Notes on an antibody Fv against a bacterial DUF1330 domain-containing protein

Target, a DUF1330 domain-containing protein from Bacteria: MSSAYIIASVTVTNPEQYEDYRRLSTQAMQVHGAEVCVRGGRVEVLEGDWNPGRTVVLKFPTMEAARAFYESAEYQQAKAARLGAAVMRMVCVEGV
Starting antibody Fv: VH: QVQLVQSGAEVAKPGTSVKLSCKASGYTGDDAFDQWVKQRPGQGLEWIGTINPEAGYTGYAQKFQGKATLTADKSSKTVYMHLSSLASEDSAVYYCARRYLYEPDFPYYWGQGTSVTVSS VL: DIVMTQSHLSMSTSLGDPVSITCKASQDVLYYIAWYQQKPGQSPRRLIYSASKRAIGVPDRFTGSGAGTDFTFTISSVQAEDLAVYYCQQFRNSYTTFGGGTKLEIK

A model of the two together, with the target as the first chain:
Amino acid sequence: MSSAYIIASVTVTNPEQYEDYRRLSTQAMQVHGAEVCVRGGRVEVLEGDWNPGRTVVLKFPTMEAARAFYESAEYQQAKAARLGAAVMRMVCVEGV
Amino acid sequence: QVQLVQSGAEVAKPGTSVKLSCKASGYTGDDAFDQWVKQRPGQGLEWIGTINPEAGYTGYAQKFQGKATLTADKSSKTVYMHLSSLASEDSAVYYCARRYLYEPDFPYYWGQGTSVTVSS
Amino acid sequence: DIVMTQSHLSMSTSLGDPVSITCKASQDVLYYIAWYQQKPGQSPRRLIYSASKRAIGVPDRFTGSGAGTDFTFTISSVQAEDLAVYYCQQFRNSYTTFGGGTKLEIK
């Protein structure tokens, strides 16, 4: 079975509220076995006019595990905490 | 150790504009957020808006949309606030306050304030 | 806009006494409230964030409580250096607002 990745581009608009999201989403990642590959590391644009900004990459054993994390009560609580505090663009991508 | 230094006092005529600055001196991390706050003499604090230069994000209180514009020069770690169409109610002290995402205990660094006086 | 109301413009107290300052939000802000102290001629200083967490270097006598729409800031034993105006600020969503401030006077 192929691994899976959740890849997010995040624009934080309210850092005070976003810290609660970070705490709650960290708890959700631990409960659901997410491997944190990238979390807000420096971004350098190498080519094109695309700059994703703050980037998060999480690895999961399967696409099903990634979806279960996103739909989990723990993550949905975190998602509610970021309402109005960040703009998210998020995908789940199947790995090799 | 971060210090915020704001530009000097401004005296301006009604209908003109001014541009205020807020510069960090010292090492700063990524994802800095500057909020701007207005305080008229003897009055309370009013939030104007927030800018994150790294993300290209700006957000403004409805009252200040069209009045205030936040911009940044990332290389010099300087944020600017442009106030347009000045009127007597814009006479105030303007503060910048900067926070870095992910610093422990979320320290907030305040500038000393810039006084703007609008008089004919 | 979420309106933050501090019902008392000023309060007088004696050294050593407790004092509580209240703040009411027009909408549910969960626990996204900060409390600020501003001494005369100085920039504001954040004392409390997330309703109840003390900022670094803030003495234990300063506490905060509440959730939803009703919040309280308490000084357990007022000291002379606590003469200031105190503001609440809500951080729900992308737009934030301050309360009108409460001036603490010491008899």

The site on the target centers on one continuous stretch. It runs from strand residues T11 and V12 through the loop at T13 and N14 into a helix holding P15, E16, Q17, Y18, E19, D20 and R22. Around it lie R54 on a neighboring strand and loop residues R42, N51, G53 and G84. The surface is mixed: greasy patches sit beside acidic E16, E19 and D20 and basic R22, R42 and R54. Residues are numbered sequentially along each chain. Every structure here, and every gain, loss or absence of change, is a computed estimate, not a measurement.

Round 1 tries Y57W in CDR-H2 of VH plus Y31H in CDR-L1 of VL. Together they are expected to enhance affinity greatly, and both are carried forward. The model finds no settled placement for the starting antibody, so there are no old contacts to compare. In the new complex, VH W57 lies against target T11 and T13, while VL H31 hydrogen-bonds to target D20. Tryptophan's broad aromatic surface probably suits the strand edge, but the pair was not separated.

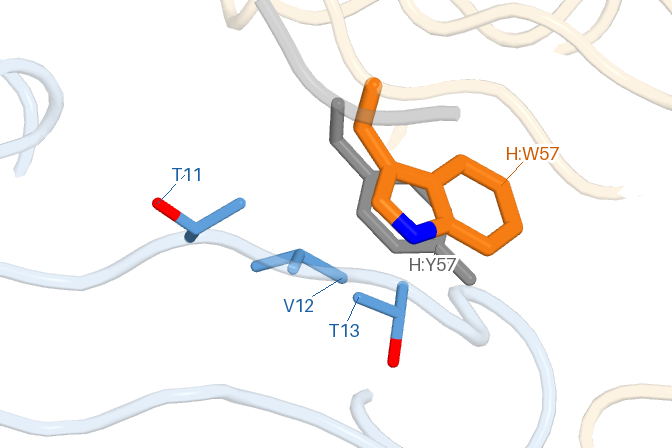
VH Y57W near target T11, V12 and T13, with the old side chain gray, the new one orange and the target's residues blue. The close-ups each come from a single predicted structure, whose polar contacts are dashed; the text goes by what most predictions agree on, which may be fewer bonds.

Round 2 tests L101Y in CDR-H3 of VH plus N93R in CDR-L3 of VL. Predicted binding is sharply reduced, and the current lead stays. In that lead, VH L101 nestles among target V12, P15, Y18 and R54, and the backbone of VL N93 hydrogen-bonds to target N14. With both mutations the model loses its settled pose. A bulky aromatic ring may not fit where leucine did, though arginine at 93 could share the blame.

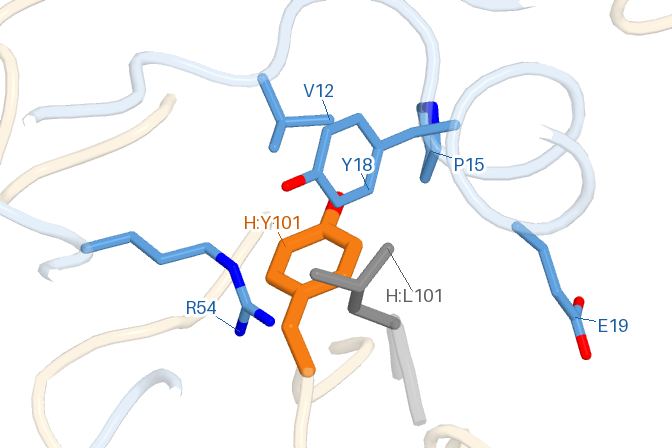
VH L101Y near target V12, P15, Y18, E19 and R54.

Round 3 pairs two VL mutations, Y32M in CDR-L1 and F91R in CDR-L3. Computed binding goes down by a large margin, so neither is kept. Before the change, VL Y32 covers target E16, Q17 and D20 and hydrogen-bonds to D20; VL F91 rests on E16 and bonds to N14 through its backbone. Afterward no reliable pose remains. Both mutations remove an aromatic ring from the helix side of the interface, a likely cost.

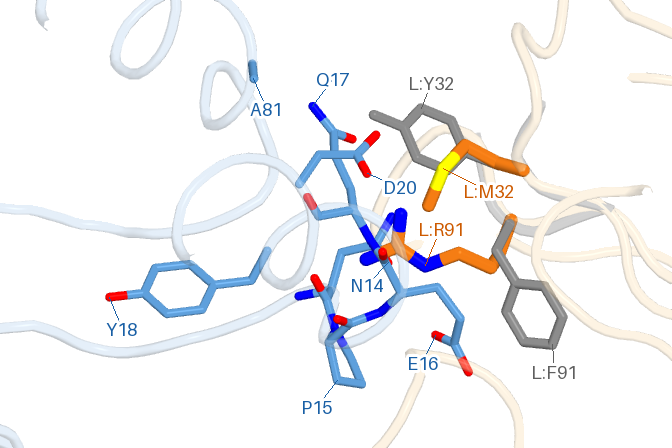
VL Y32M and F91R laid onto the earlier design's pose, near target N14, P15, E16, Q17, Y18, D20 and A81.

Round 4 combines Y108V in CDR-H3 of VH with F91P in CDR-L3 of VL. The pair is expected to reduce affinity severely, and the current lead is unchanged. VH Y108 had hydrogen-bonded to target E16, which valine's side chain cannot do. VL F91 had its packing on E16 and its backbone bond to N14, and proline's rigid ring may disturb that backbone. The modelled pose is lost, and the two effects cannot be told apart.

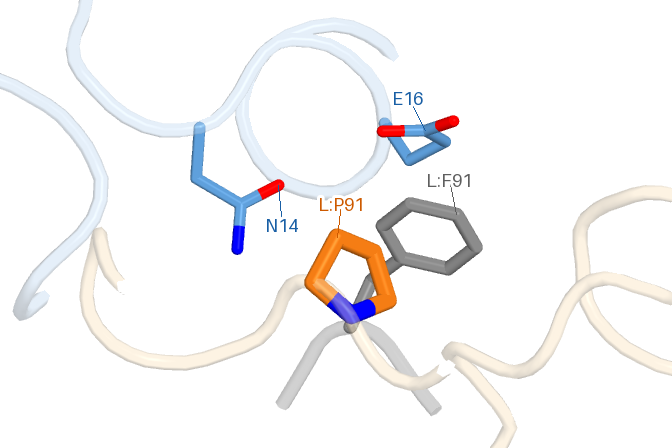
VL F91P near target N14 and E16.

Round 5 makes D31E in CDR-H1 and A55S in CDR-H2, both in VH. Predicted binding is improved, and both mutations join the current lead. The contacts hardly move: residue 31 forms a salt bridge with target R54 before and after, and residue 55 touches T11 only lightly in either form. Glutamate keeps the negative charge that R54 attracts, but the listed contacts do not explain the gain.

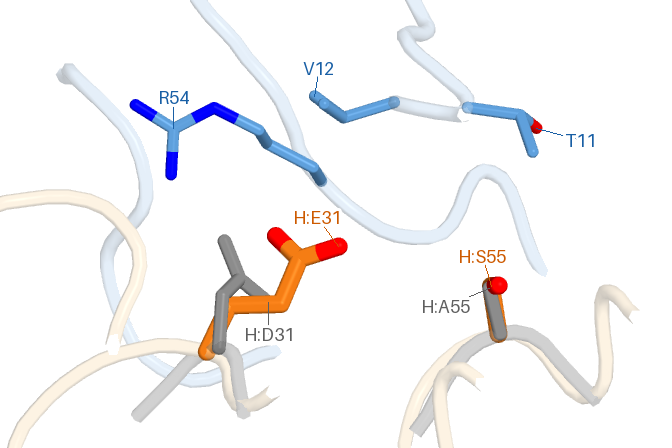
VH D31E and A55S near target T11, V12 and R54.

Round 6 places F33Q in CDR-H1 of VH alongside Y32S in CDR-L1 of VL. Computed binding falls steeply, and the lead carries on without them. VH F33 had packed on target V12 and P15, and VL Y32 on E16, Q17 and D20, with a hydrogen bond to D20. The model can no longer place the antibody with confidence. Each mutation trades an aromatic side chain for a smaller polar one, which probably strips away buried greasy surface.

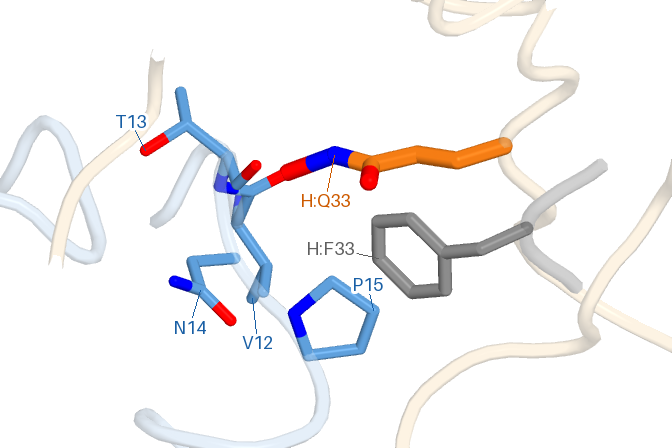
VH F33Q near target V12, T13, N14 and P15.

Round 7 brings together Y102E in CDR-H3 of VH and three VL mutations: A55L in CDR-L2, F91L and N93S in CDR-L3. The set is expected to enhance affinity, and all four are carried forward. VH Y102 had packed on target R22 and R54 and hydrogen-bonded to R54; E102 still packs on R22 and now forms a salt bridge with R54. Opposite charges are a plausible benefit here. VL L91 keeps both the packing on E16 and the backbone bond to N14, so this position can do without a ring. VL S93 gives up backbone bonds to N14 and Q17, while neighboring R92 gains bonds to the same two residues. VL L55 has no steady contact, and no single mutation can claim the gain.

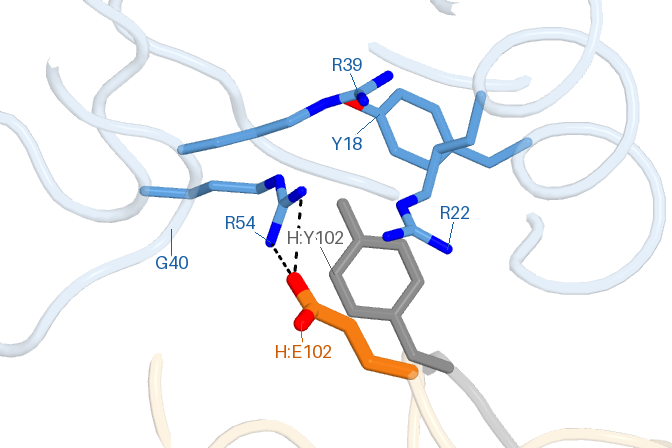
VH Y102E near target Y18, R22, R39, G40 and R54.

Round 8 groups D34T in CDR-H1 and P53S plus E54L in CDR-H2, all in VH, with Y32F in CDR-L1 of VL. Predicted binding is improved again, and all four enter the current lead. VH E54 had no steady contact; L54 packs on target G53 and R54 and bonds to N51 through its backbone. Swapping glutamate for leucine adds greasy surface, a possible help. VL F32 loses the hydrogen bond to D20 but still packs on E16 and Q17, which suggests the ring matters more than the hydroxyl. VH T34 and S53 make no steady contact. Nearby, the side chain of VH N52 gains a hydrogen bond to the backbone of V12.

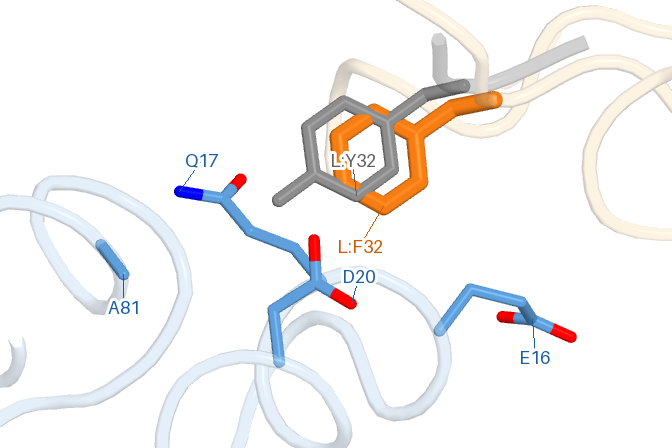
VL Y32F near target E16, Q17, D20 and A81.

Round 9 joins F33V in CDR-H1 of VH to F32S in CDR-L1 of VL. Computed binding goes down heavily, and the lead holds. VH F33 now packs on target V12, T13 and P15, and VL F32 on E16 and Q17. With valine and serine in their places, the pose dissolves. Both replacements are much smaller and lack a ring, so lost packing is the likely cause.

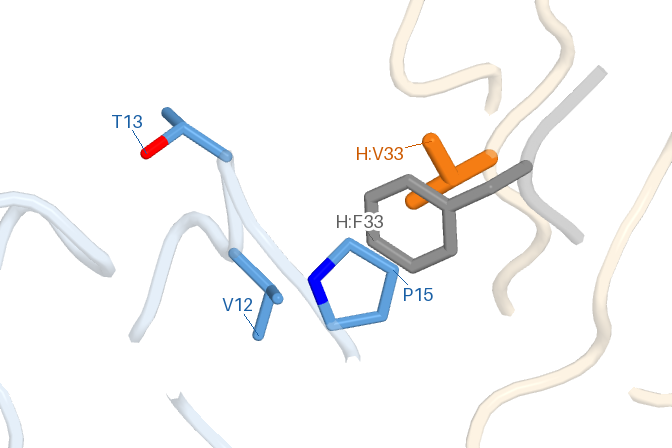
VH F33V near target V12, T13 and P15.

Round 10 puts L54N and S55Q in CDR-H2 and F106K in CDR-H3 of VH together with F32N in CDR-L1 of VL. The combination is expected to reduce affinity, and none of it is retained. VH Q55 gains hydrogen bonds to target T11 and to the backbone of N51 and P52. Against that, VH N54 keeps only light touches where L54 packed, and VL N32 leaves E16 and Q17 for a slight brush with D20. VH K106 still packs on E19. New polar bonds apparently do not repay the lost greasy contact.

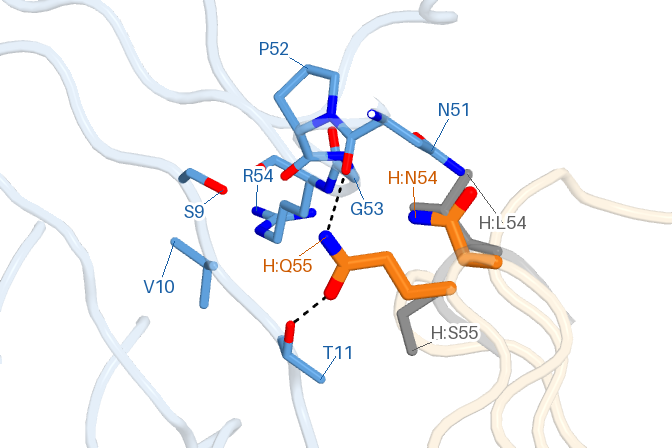
VH S55Q and L54N near target S9, V10, T11, N51, P52, G53 and R54.

Round 11 sets four VH mutations side by side: F33Q in CDR-H1 with N52P, L54M and S55T in CDR-H2. Predicted binding is greatly reduced, so the lead remains as it was. VH Q33 packs only on target P15, though it adds a hydrogen bond to the backbone of V12. P52 cannot replace the side-chain bond that N52 made to V12. M54 shifts to V43, and T55 makes only slight contact. W57 also loses T11. Losing the ring at 33 and the bond at 52 are both plausible causes.

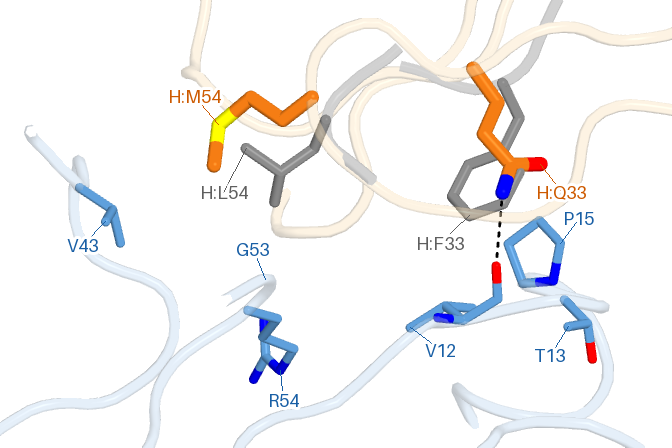
VH L54M and F33Q near target V12, T13, P15, V43, G53 and R54.

Round 12 changes F33L in CDR-H1 and L101I in CDR-H3 of VH, plus S93N and S94N in CDR-L3 of VL. Computed binding drops far below the lead, which stands. VH L33 still reaches target V12, T13 and P15. I101, however, keeps V12 and P15 but loses Y18, R54 and its backbone bond to R22, and the salt bridge from VH R99 to E16 disappears. VL N94 retains only a bond to T13, without the packing or the bonds to the backbone of T13 and G84. Even isoleucine, so close to leucine in size and greasiness, may be the wrong shape at 101.

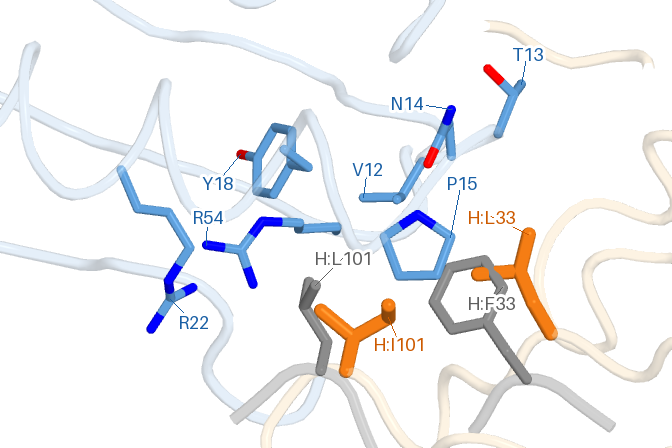
VH L101I and F33L near target V12, T13, N14, P15, Y18, R22 and R54.

Round 13 takes up E31F in CDR-H1 and S55N in CDR-H2, both in VH. The pair is expected to reduce affinity strongly, and the lead keeps E31 and S55. VH E31 lightly touches target V12 and R54; F31 touches only R54. N55 actually gains a hydrogen bond to T11. Removing a negative charge beside basic R54 is a reasonable suspect, but these small contact changes do not fully explain so large a fall.

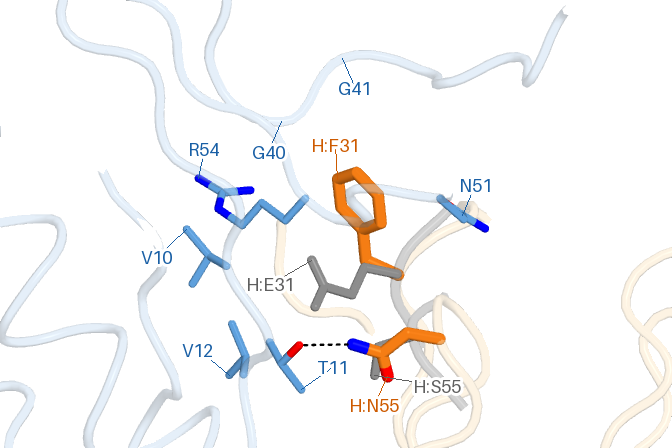
VH E31F and S55N near target V10, T11, V12, G40, G41, N51 and R54.

Round 14 assembles D30W and F33V in CDR-H1 and L101I in CDR-H3 of VH with S93Y in CDR-L3 of VL. Predicted binding is drastically reduced, and the lead is untouched. The confident pose vanishes, taking with it the packing of VH F33 and L101 around target V12 and P15, and the light touches of VH D30 on R42 and VL S93 on N14. Valine at 33 offers less surface than phenylalanine, a probable part of the loss.

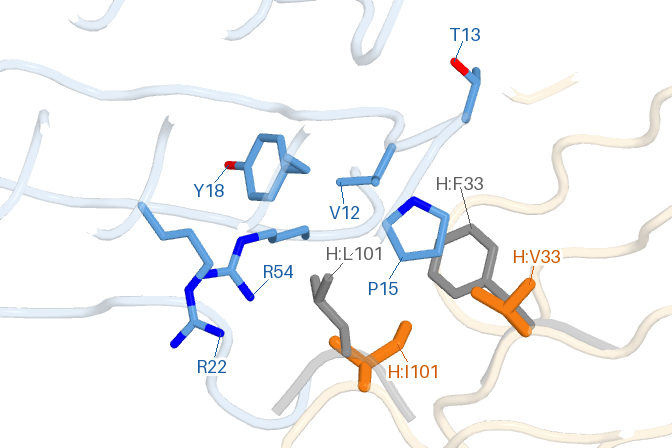
VH L101I and F33V laid onto the earlier design's pose, near target V12, T13, P15, Y18, R22 and R54.

Round 15 introduces F33W in CDR-H1, L54N in CDR-H2 and F106K in CDR-H3 of VH, plus S93L in CDR-L3 of VL. Computed binding goes down by a wide margin, and the lead persists. VH W33 still packs on target V12, T13 and P15, but N54 and K106 lose their steady contacts. The bond from N52 to V12 goes too, as does the backbone bond from L101 to R22. VL L93 still only grazes N14. Missing greasy contact at 54 and 106 likely contributes.

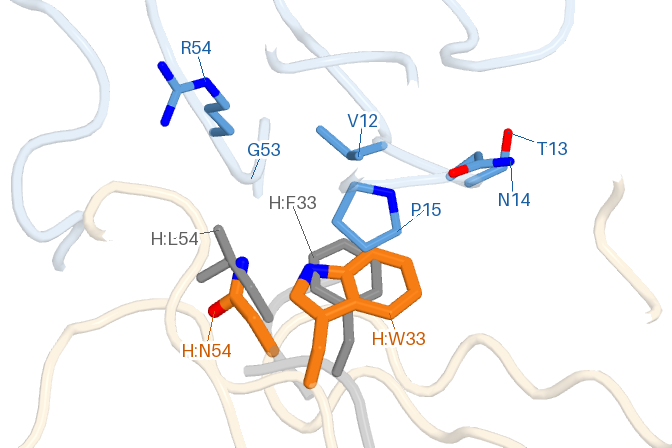
VH F33W and L54N near target V12, T13, N14, P15, G53 and R54.

Round 16 samples D30P in CDR-H1 and L101P in CDR-H3 of VH with L91Q and S94D in CDR-L3 of VL. The set is expected to reduce affinity by a large amount, and the lead is retained. VH P30 gains packing on target G41 and R42, and VL Q91 keeps L91's contacts. But VH P101 has only faint contact with P15, E19 and R22, and VL D94 keeps just one bond to T13. Proline's smaller, rigid side chain probably fills the pocket around 101 poorly.

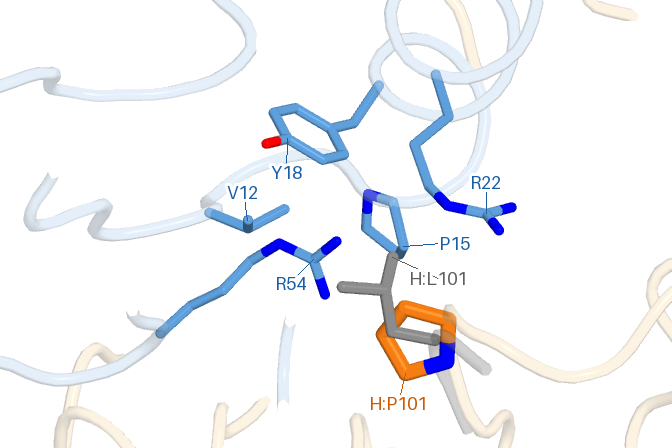
VH L101P near target V12, P15, Y18, R22 and R54.

Round 17 examines F106Y in CDR-H3 of VH plus H31R in CDR-L1 of VL. Predicted binding is essentially unchanged, so the current lead stays. VH Y106 keeps its packing on target E19 and adds a hydrogen bond there. VL R31 forms a salt bridge with D20 but sits near R23, another positive charge, and VH L101 loses its packing on V12. These gains and losses may cancel.

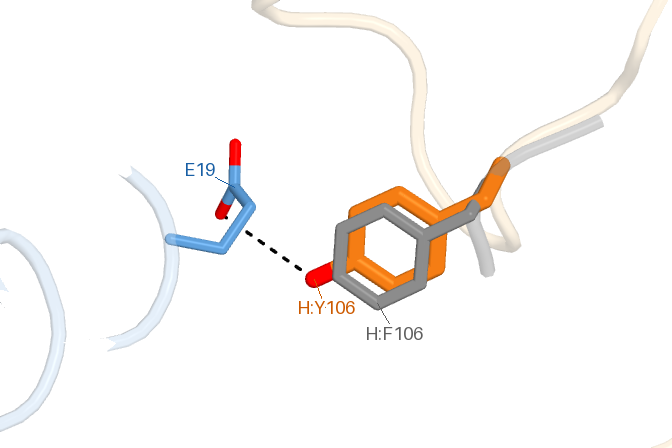
VH F106Y near target E19.

The overall best design is the lead set in round 8, predicted to bind far better than the starting antibody: VH: QVQLVQSGAEVAKPGTSVKLSCKASGYTGDEAFTQWVKQRPGQGLEWIGTINSLSGWTGYAQKFQGKATLTADKSSKTVYMHLSSLASEDSAVYYCARRYLEEPDFPYYWGQGTSVTVSS VL: DIVMTQSHLSMSTSLGDPVSITCKASQDVLHFIAWYQQKPGQSPRRLIYSASKRLIGVPDRFTGSGAGTDFTFTISSVQAEDLAVYYCQQLRSSYTTFGGGTKLEIK

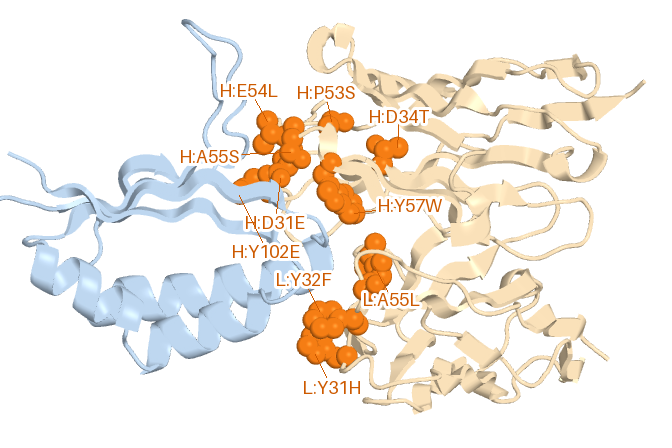
The whole final complex, with the target pale blue, the binder pale orange and the side chains that differ from the start shown as orange spheres.

What the predictions favor is a greasy core, framed by well-placed charges and hydrogen bonds. In VH, phenylalanine at 33 covers target V12, T13 and P15, and every round that replaces it falls, though always in company. Leucine at 101 fits among V12, P15, Y18 and R54; tyrosine, isoleucine and proline all appear in losing sets. Tryptophan at 57 covers T11 and T13, and leucine at 54 packs near G53 and R54. At 106 an aromatic ring on E19 seems suitable, with phenylalanine and tyrosine about equal.

In VL, an aromatic ring at 32 is favored over E16 and Q17, and it need not carry a hydroxyl. Position 91 accepts leucine, while arginine and proline there belong to failed pairs. Serine at 94 serves T13 and G84 through hydrogen bonds, and R92 reaches N14 and Q17.

Charge works best when matched to its partner: VH E102 faces R22 and R54, VH R99 and VL R46 face E16, and an acidic residue at VH 31 suits the ground near R54. At VH 52, asparagine holds the backbone of V12. The predictions advise against small or polar replacements at the greasy positions, proline at VH 52 or 101, and trading packing for extra hydrogen bonds. Because most mutations were tested in groups, these are preferences to test singly, not settled rules.